Q: An arginine in one of the target's loops lies among a cluster of acidic side chains from a 73-residue minibinder. The target is a GCN5-related N-acetyltransferase from Actinomycetes.

Target sequence: MVTVRPATPADADELLRLRILLFSSINRPGFSDPEWRVNARESFAAELADPEGIIRAFVVDKPDAEGLASCAVAFLHRRVPGPGNPTGRGAHIGSVATDPDYRRRGYARACMDAIVEWCREHDLRRVELRASAEAEPMYQAMGFQRTPDPAMTLNLDGNR

Starting binder: SEEEEEELDRLAEELEEQLQAAKDAGDEDALVAILEANEEFIEQLDADFFADFPELAPLLTYAYDIRQRRRQQ

The two are predicted to dock like this:
Amino acid sequence: MVTVRPATPADADELLRLRILLFSSINRPGFSDPEWRVNARESFAAELADPEGIIRAFVVDKPDAEGLASCAVAFLHRRVPGPGNPTGRGAHIGSVATDPDYRRRGYARACMDAIVEWCREHDLRRVELRASAEAEPMYQAMGFQRTPDPAMTLNLDGNR
Amino acid sequence: SEEEEEELDRLAEELEEQLQAAKDAGDEDALVAILEANEEFIEQLDADFFADFPELAPLLTYAYDIRQRRRQQ
Repeated sequence: MVTVRPATPADADELLRLRILLFSSINRPGFSDPEWRVNARESFAAELADPEGIIRAFVVDKPDAEGLASCAVAFLHRRVPGPGNPTGRGAHIGSVATDPDYRRRGYARACMDAIVEWCREHDLRRVELRASAEAEPMYQAMGFQRTPDPAMTLNLDGNR
Repeated sequence: SEEEEEELDRLAEELEEQLQAAKDAGDEDALVAILEANEEFIEQLDADFFADFPELAPLLTYAYDIRQRRRQQ
């Protein structure tokens, strides 16, 4: 049986560690940079402490040691209402990570199930994410569908 | 357990083989049927599992895309 719990501000350091592992595993440029790491820790701690905070996270504790085995982190947002999202409220899942020593135990799926259930209970009708190739079928099995148009990004920190 | 992990590996290999054969045959009905017949097994799996089966993940994505397209028709 997998026990999933909501994260608290006390989990901020471990949430950061798992986020670093995630970015390292996909060779995300800049994963070693200290500024985002400090800011991320502060964001986890502050947003999880704030009842109006925009971060919700669900975690699995390591069964045999201190620390987190897995997490899933949602960033809550609002948009102007439209077809299919009449309240304009939604969530973006931005950090799904499992400690390498605790892989293949269904922990990532369990955390994701908890986030989706939380969203349903709070009438969030749109849950979004970006899927890596290895994660995509898990999300499809959960009912996530590929959008018809690609997501696009403009990086403005490189002004030349 | 180790026995449960070995059973998951065996089922994943069987699923991969079935999906590959149906895809090679161009049989979209078979692809969807395989997904539906294996729904409970697939729901036990997560991204960490699929990392160990790099050929299975794209086969599942392919089959899910077909099912999604057909459900929208």

How do they meet?

A: That arginine is target Arg104, which forms salt bridges with binder Glu5, Asp9 and Asp52. The binder's third helix lies against this loop, while its fourth runs along target Glu136, Pro137, Gln140 and Ala141. All structures and binding effects here are computed, not measured, and may be mistaken. Each design mutates the parent, the best binder so far.

Q: What does Asp46→Glu/Asp48→Gln/Tyr64→Ser do?

A: Predicted binding is greatly reduced. In the parent, loop residue Asp46 rests on target Ala108, Asp48 in the third helix hydrogen-bonds to target Thr98 and Arg103, and Tyr64 in the fourth covers target Gln140 and Ala141. The variant cannot be placed reliably. Losing a charge or an aromatic ring could matter, but the effects are not separable.

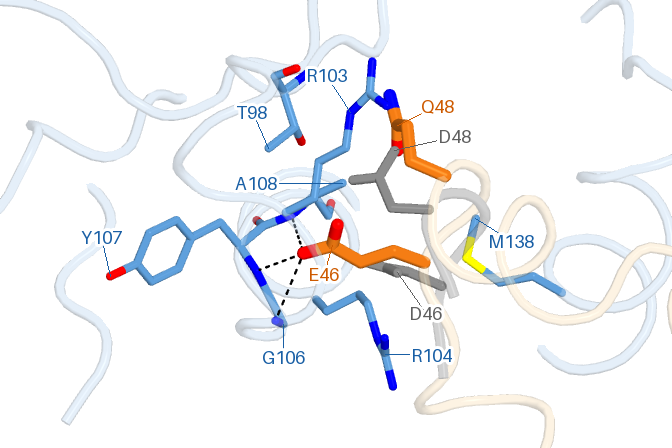
Asp46→Glu and Asp48→Gln near target Thr98, Arg103 and Ala108, with old side chains gray, new ones orange and target residues blue. Dashes in these pictures mark polar contacts in a single prediction; the text follows the consensus of the predictions, so the two can differ.

Q: And Asp48→Leu/Asp65→Ser?

A: Predicted affinity is much lower, and the pose is uncertain. Leucine cannot make Asp48's side-chain hydrogen bond to target Thr98, and serine cannot replace the salt bridge from Asp65, in the fourth helix, to target Arg146. Either loss might contribute.

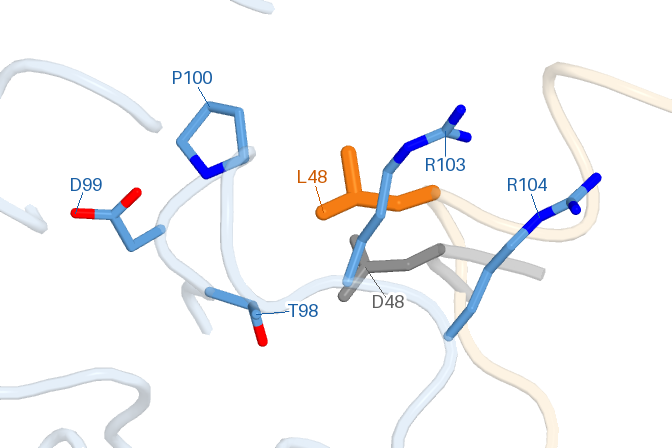
Asp48→Leu beside target Thr98, Arg103 and Arg104.

Q: How does Asp9→Glu/Asp46→Glu/Ala57→His fare?

A: It is inferior by the score. The parent's Asp9, in the first helix, pairs with target Arg104, while Asp46 touches target Ala108 and Ala57 touches target Pro137. All these side chains grow, so crowding is conceivable, but there is no dependable pose to show it.

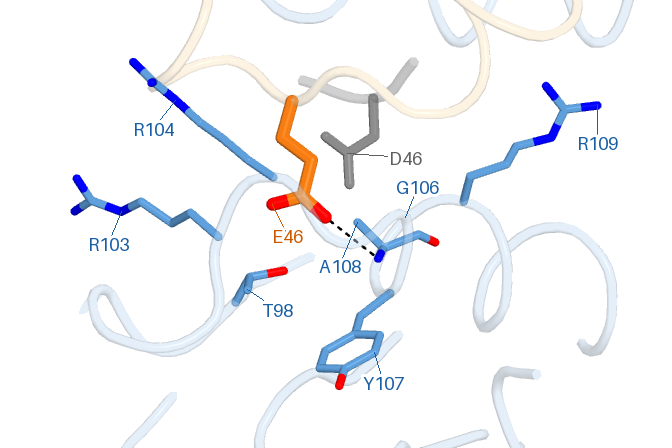
Asp46→Glu near target Gly106, Ala108 and Arg109.

Q: What about Asp65→Glu alone?

A: Predicted binding is improved, and this becomes the parent. Glu65 keeps the hydrogen bond to target Gln140 and stays near the like charge of target Glu136. It packs against target Arg146, where aspartate forms a salt bridge, and binder Phe50 gains contact with target Glu134. The extra methylene may let the helix settle more comfortably.

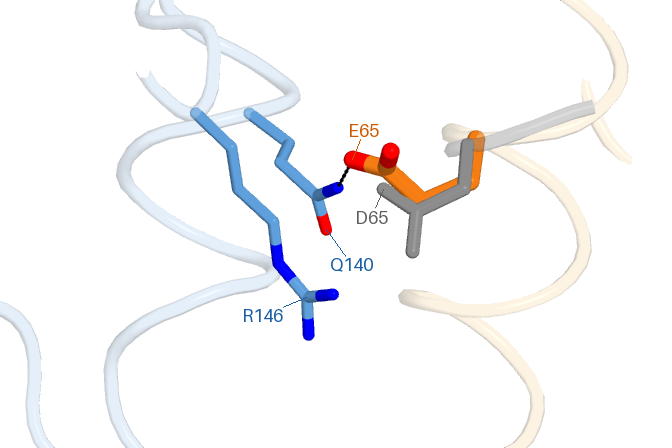
Asp65→Glu with target Gln140 and Arg146.

Q: What comes of Asp48→Pro/Asp52→Gln/Glu65→Ser?

A: Predicted binding is sharply reduced, with no trustworthy placement. The mutations remove acids facing target arginines: Asp48 at Arg103, Asp52 at Arg103 and Arg104, and Glu65 at Arg146. Proline also lacks a backbone NH and may disturb the third helix. No single cause stands out.

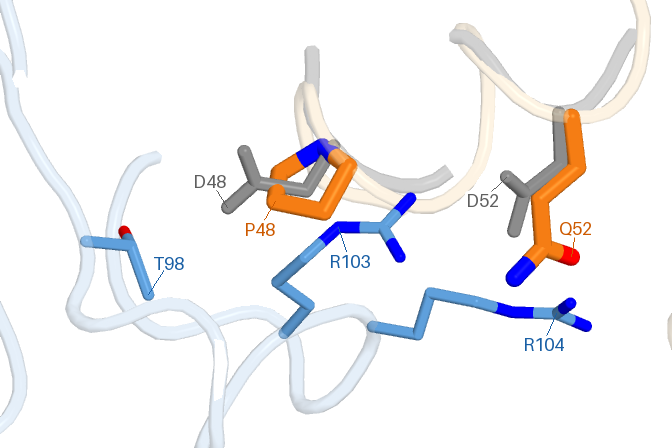
Asp48→Pro and Asp52→Gln, overlaid on the parent's pose, near target Thr98, Arg103 and Arg104.

Q: And Asp9→Met/Tyr64→Phe?

A: Predicted affinity is lower. Met9 gives up the salt bridge to target Arg104 and finds no lasting partner. Phe64 still covers target Gln140 and Ala141, and adds Pro137. Binder Asp48 trades its hydrogen bonds to target Thr98 and Arg103 for a salt bridge with Arg103, and Phe50 leaves target Glu134. The lost charge is a plausible cause, though it is not isolated.

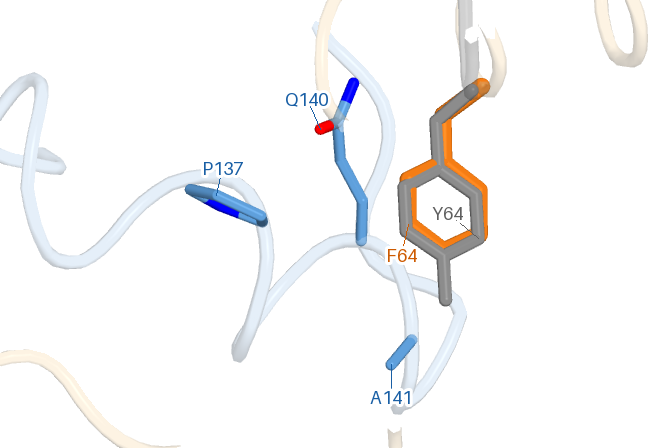
Tyr64→Phe against target Pro137, Gln140 and Ala141.

Q: What happens with Glu43→Lys/Asp52→Glu?

A: Predicted binding is essentially unchanged, so the parent stays. Lys43, in the second helix, keeps a backbone hydrogen bond to target Arg109 and adds packing there. Such a bond can plausibly survive a charge reversal. Glu52 holds target Arg104 but releases Arg103, which pairs with binder Asp48 instead, perhaps in compensation. Binder Asp46 loses contact with target Ala108.

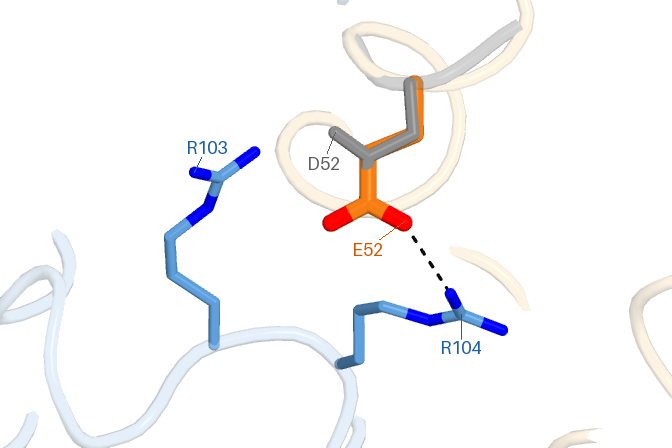
Asp52→Glu beside target Arg103 and Arg104.

Q: How about Glu13→Lys/Gln68→Asn?

A: It is level with the parent by the score. Position 13 makes no persistent target contact with either charge. In the fourth helix, the shorter Asn68 only grazes target Gln145, where glutamine packs, suggesting that this contact adds little. Binder Asp48 exchanges its hydrogen bond to target Thr98 for one to the Arg104 backbone.

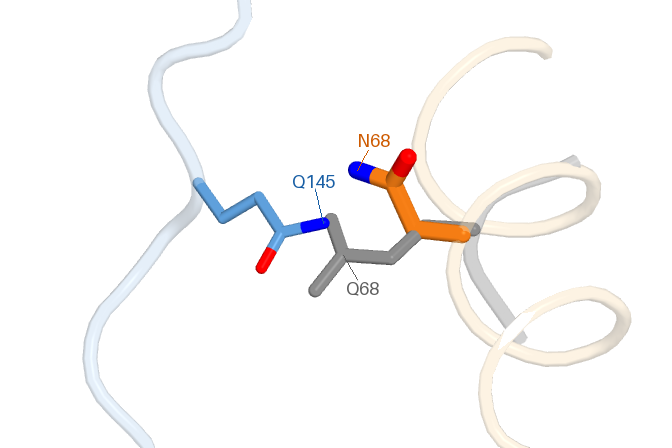
Gln68→Asn near target Gln145.

Q: And Asp46→Glu by itself?

A: Predicted binding is reduced. Where aspartate rests on target Ala108, glutamate hydrogen-bonds to the backbone of target Arg105, Gly106, Ala108 and Arg109 and packs on Gly106 and Met138. Binder Asp48 loses its bond to target Thr98, but the previous design tolerates that. The contacts do not explain the decline, and extra hydrogen bonds evidently guarantee no gain.

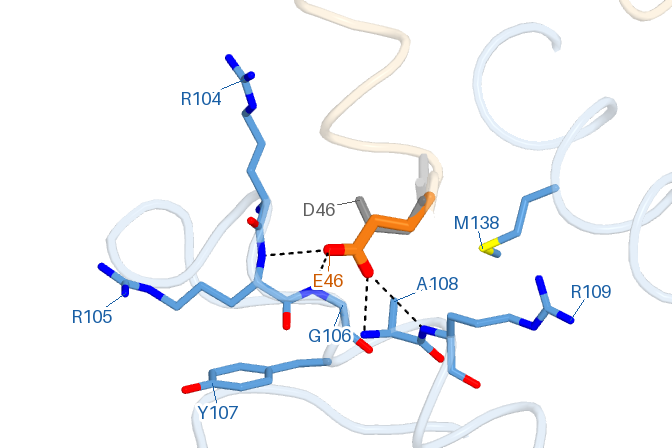
Asp46→Glu among target Arg105, Gly106, Ala108, Arg109 and Met138.

Q: What does Leu60→Ile/Thr61→Ser give?

A: Predicted affinity is higher, and both fourth-helix mutations carry forward. Ile60 packs on target Pro137 as leucine does. Ser61 keeps contact with target Glu136 and the hydrogen bond to Gln140, replacing threonine's packing on Gln140 with a backbone hydrogen bond. Binder Asp46 gains contacts with target Gly106 and Arg109, and Asp48 with Arg104. A smaller residue at 61 may allow closer seating, but the pair shares the credit.

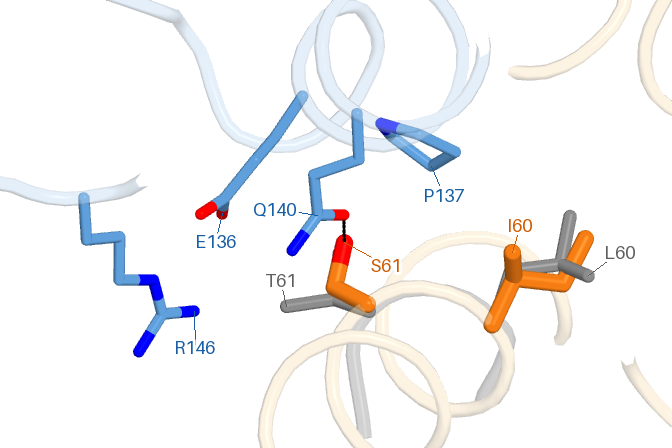
Leu60→Ile and Thr61→Ser with target Glu136, Pro137 and Gln140.

Q: And Glu5→Asp/Phe49→Val/Tyr64→Phe?

A: This design is inferior by the score. Asp5, in the first helix, forms a salt bridge with target Arg104, which Glu5 only brushes in this parent. Val49, in the third helix, still touches Arg104, and Phe64 keeps tyrosine's contacts. Binder Asp46 and Asp48 lose their packing on target Arg109 and Arg104, respectively. Valine offers arginine less surface than a ring and suits helices less well, which might account for the drop.

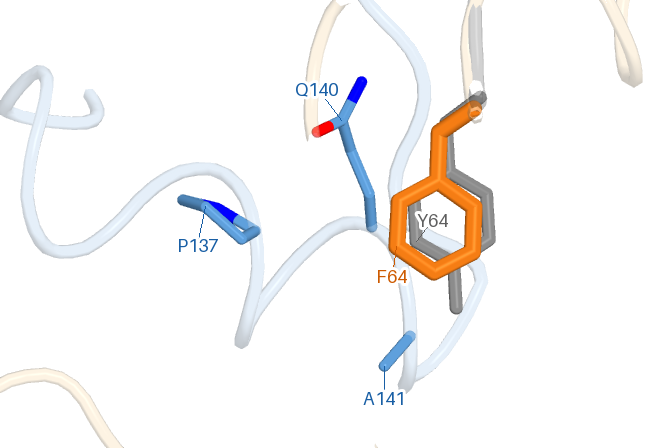
Tyr64→Phe over target Pro137, Gln140 and Ala141.

Q: What is the result of Leu8→Gln/Glu43→Asn/Phe50→Tyr?

A: Predicted binding is improved, making this the new parent. Leu8, in the first helix, has no stable target contact, whereas Gln8 hydrogen-bonds to target Arg104. Asn43 retains the backbone bond to target Arg109. Tyr50, in the third helix, keeps phenylalanine's packing on target Pro137 and also reaches Glu134. Binder Asp46, Asp48 and Ala51 lose contacts with target Gly106, Arg104 and Glu134, respectively. The added polar groups may suit these charged surroundings, though no mutation can be credited individually.

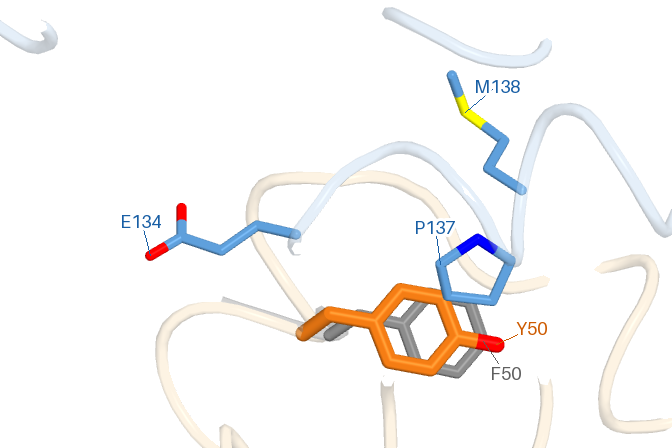
Phe50→Tyr near target Glu134, Pro137 and Met138.

Q: What does Glu5→Asp do alone?

A: Predicted affinity is about the same, and Glu5 stays. Either acid just skims target Arg104, so position 5 appears peripheral in this parent.

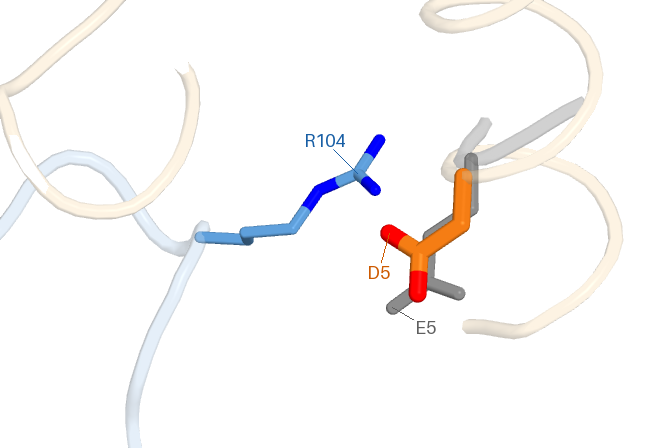
Glu5→Asp near target Arg104.

Q: And Tyr64→Phe alone?

A: Predicted binding is unchanged, and Tyr64 stays. Both rings lie on target Gln140 and Ala141, so the hydroxyl seems dispensable. With the previous result, this points toward Asp9→Met and Phe49→Val as the costs in the earlier combinations, although those have different parents.

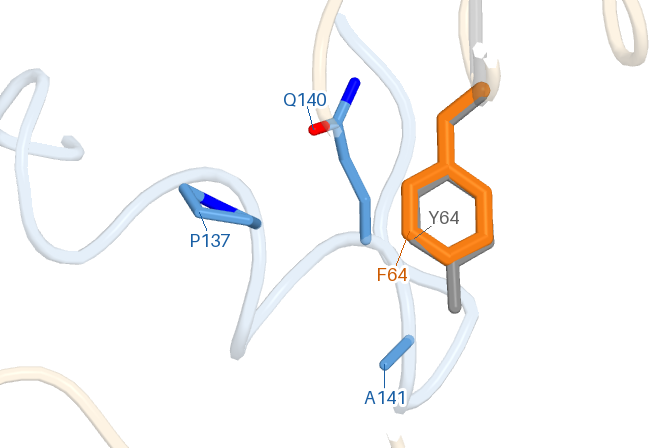
Tyr64→Phe beside target Pro137, Gln140 and Ala141.

Q: What about Glu17→Ala?

A: The score puts it on a par with the parent, which is retained. Neither side chain at this first-helix position engages the target, which probably explains the indifference.

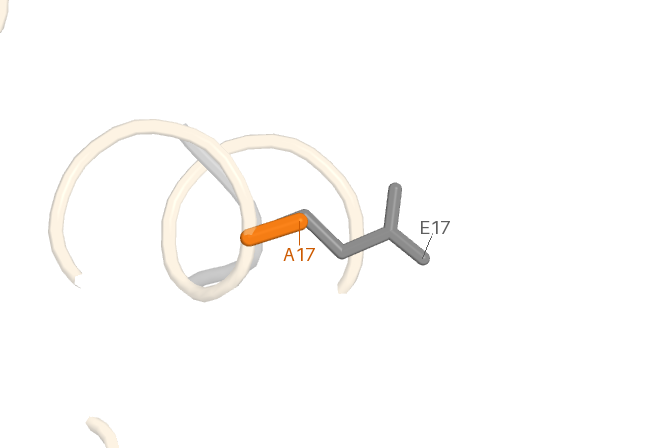
Glu17→Ala, with no target residue near enough to draw.

Q: How does Asp46→Pro/Tyr64→Phe/Glu65→Asp turn out?

A: Predicted affinity is far lower, and no pose is credible. The parent's Asp46 packs on target Ala108 and Met138, and proline could distort its loop. Asp65 shortens a side chain that bonds to target Gln140 and Arg146, undoing an earlier gain. Since Phe64 is neutral alone, those mutations are the likelier causes.

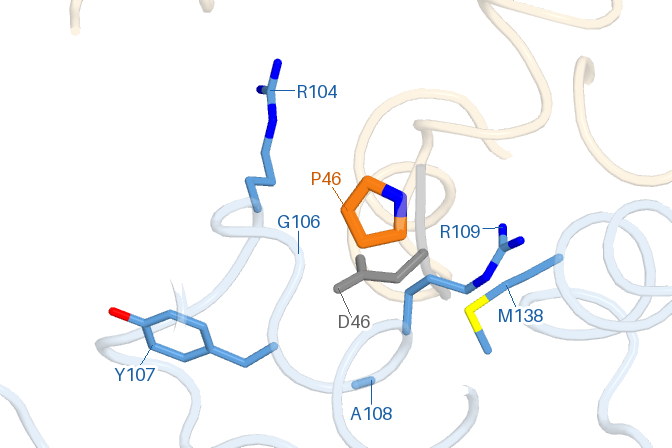
Asp46→Pro near target Gly106, Ala108 and Met138.

Q: Which design is best overall?

A: The one carrying Leu8→Gln/Glu43→Asn/Phe50→Tyr/Leu60→Ile/Thr61→Ser/Glu65 in place of Asp65. Its predicted binding is greatly improved over the start, and its interface is modelled with confidence.

Final binder: SEEEEEEQDRLAEELEEQLQAAKDAGDEDALVAILEANEEFINQLDADFYADFPELAPLISYAYEIRQRRRQQ

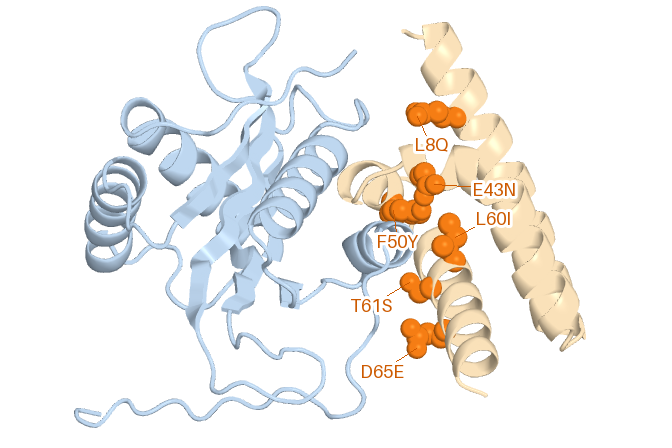
The whole final complex, with the target pale blue, the binder pale orange and side chains that differ from the start as orange spheres.

Q: What does this target want from a binder?

A: The predictions favor acidic and polar partners for target Arg103 and Arg104: binder Asp9, Asp48, an acid at 52 and possibly Gln8, with Phe49 alongside Arg104. In the binder's loop, they prefer aspartate to glutamate at 46.

Around target Pro137, they favor nonpolar packing from binder Tyr50, Ala57 and Ile60. Target Gln140 is well served by a small hydroxyl residue at binder position 61, an aromatic ring at 64 and glutamate at 65, which also reaches target Arg146. Of the retained mutations, only Asp65→Glu shows a gain on its own. Binder positions 5, 13, 17, 43 and 68 appear tolerant.

The predictions discourage stripping the acids that face the target's arginines, placing proline at 46 or 48, enlarging Ala57, or losing the rings at 49 and 64, though each of these warnings rests on designs with several mutations.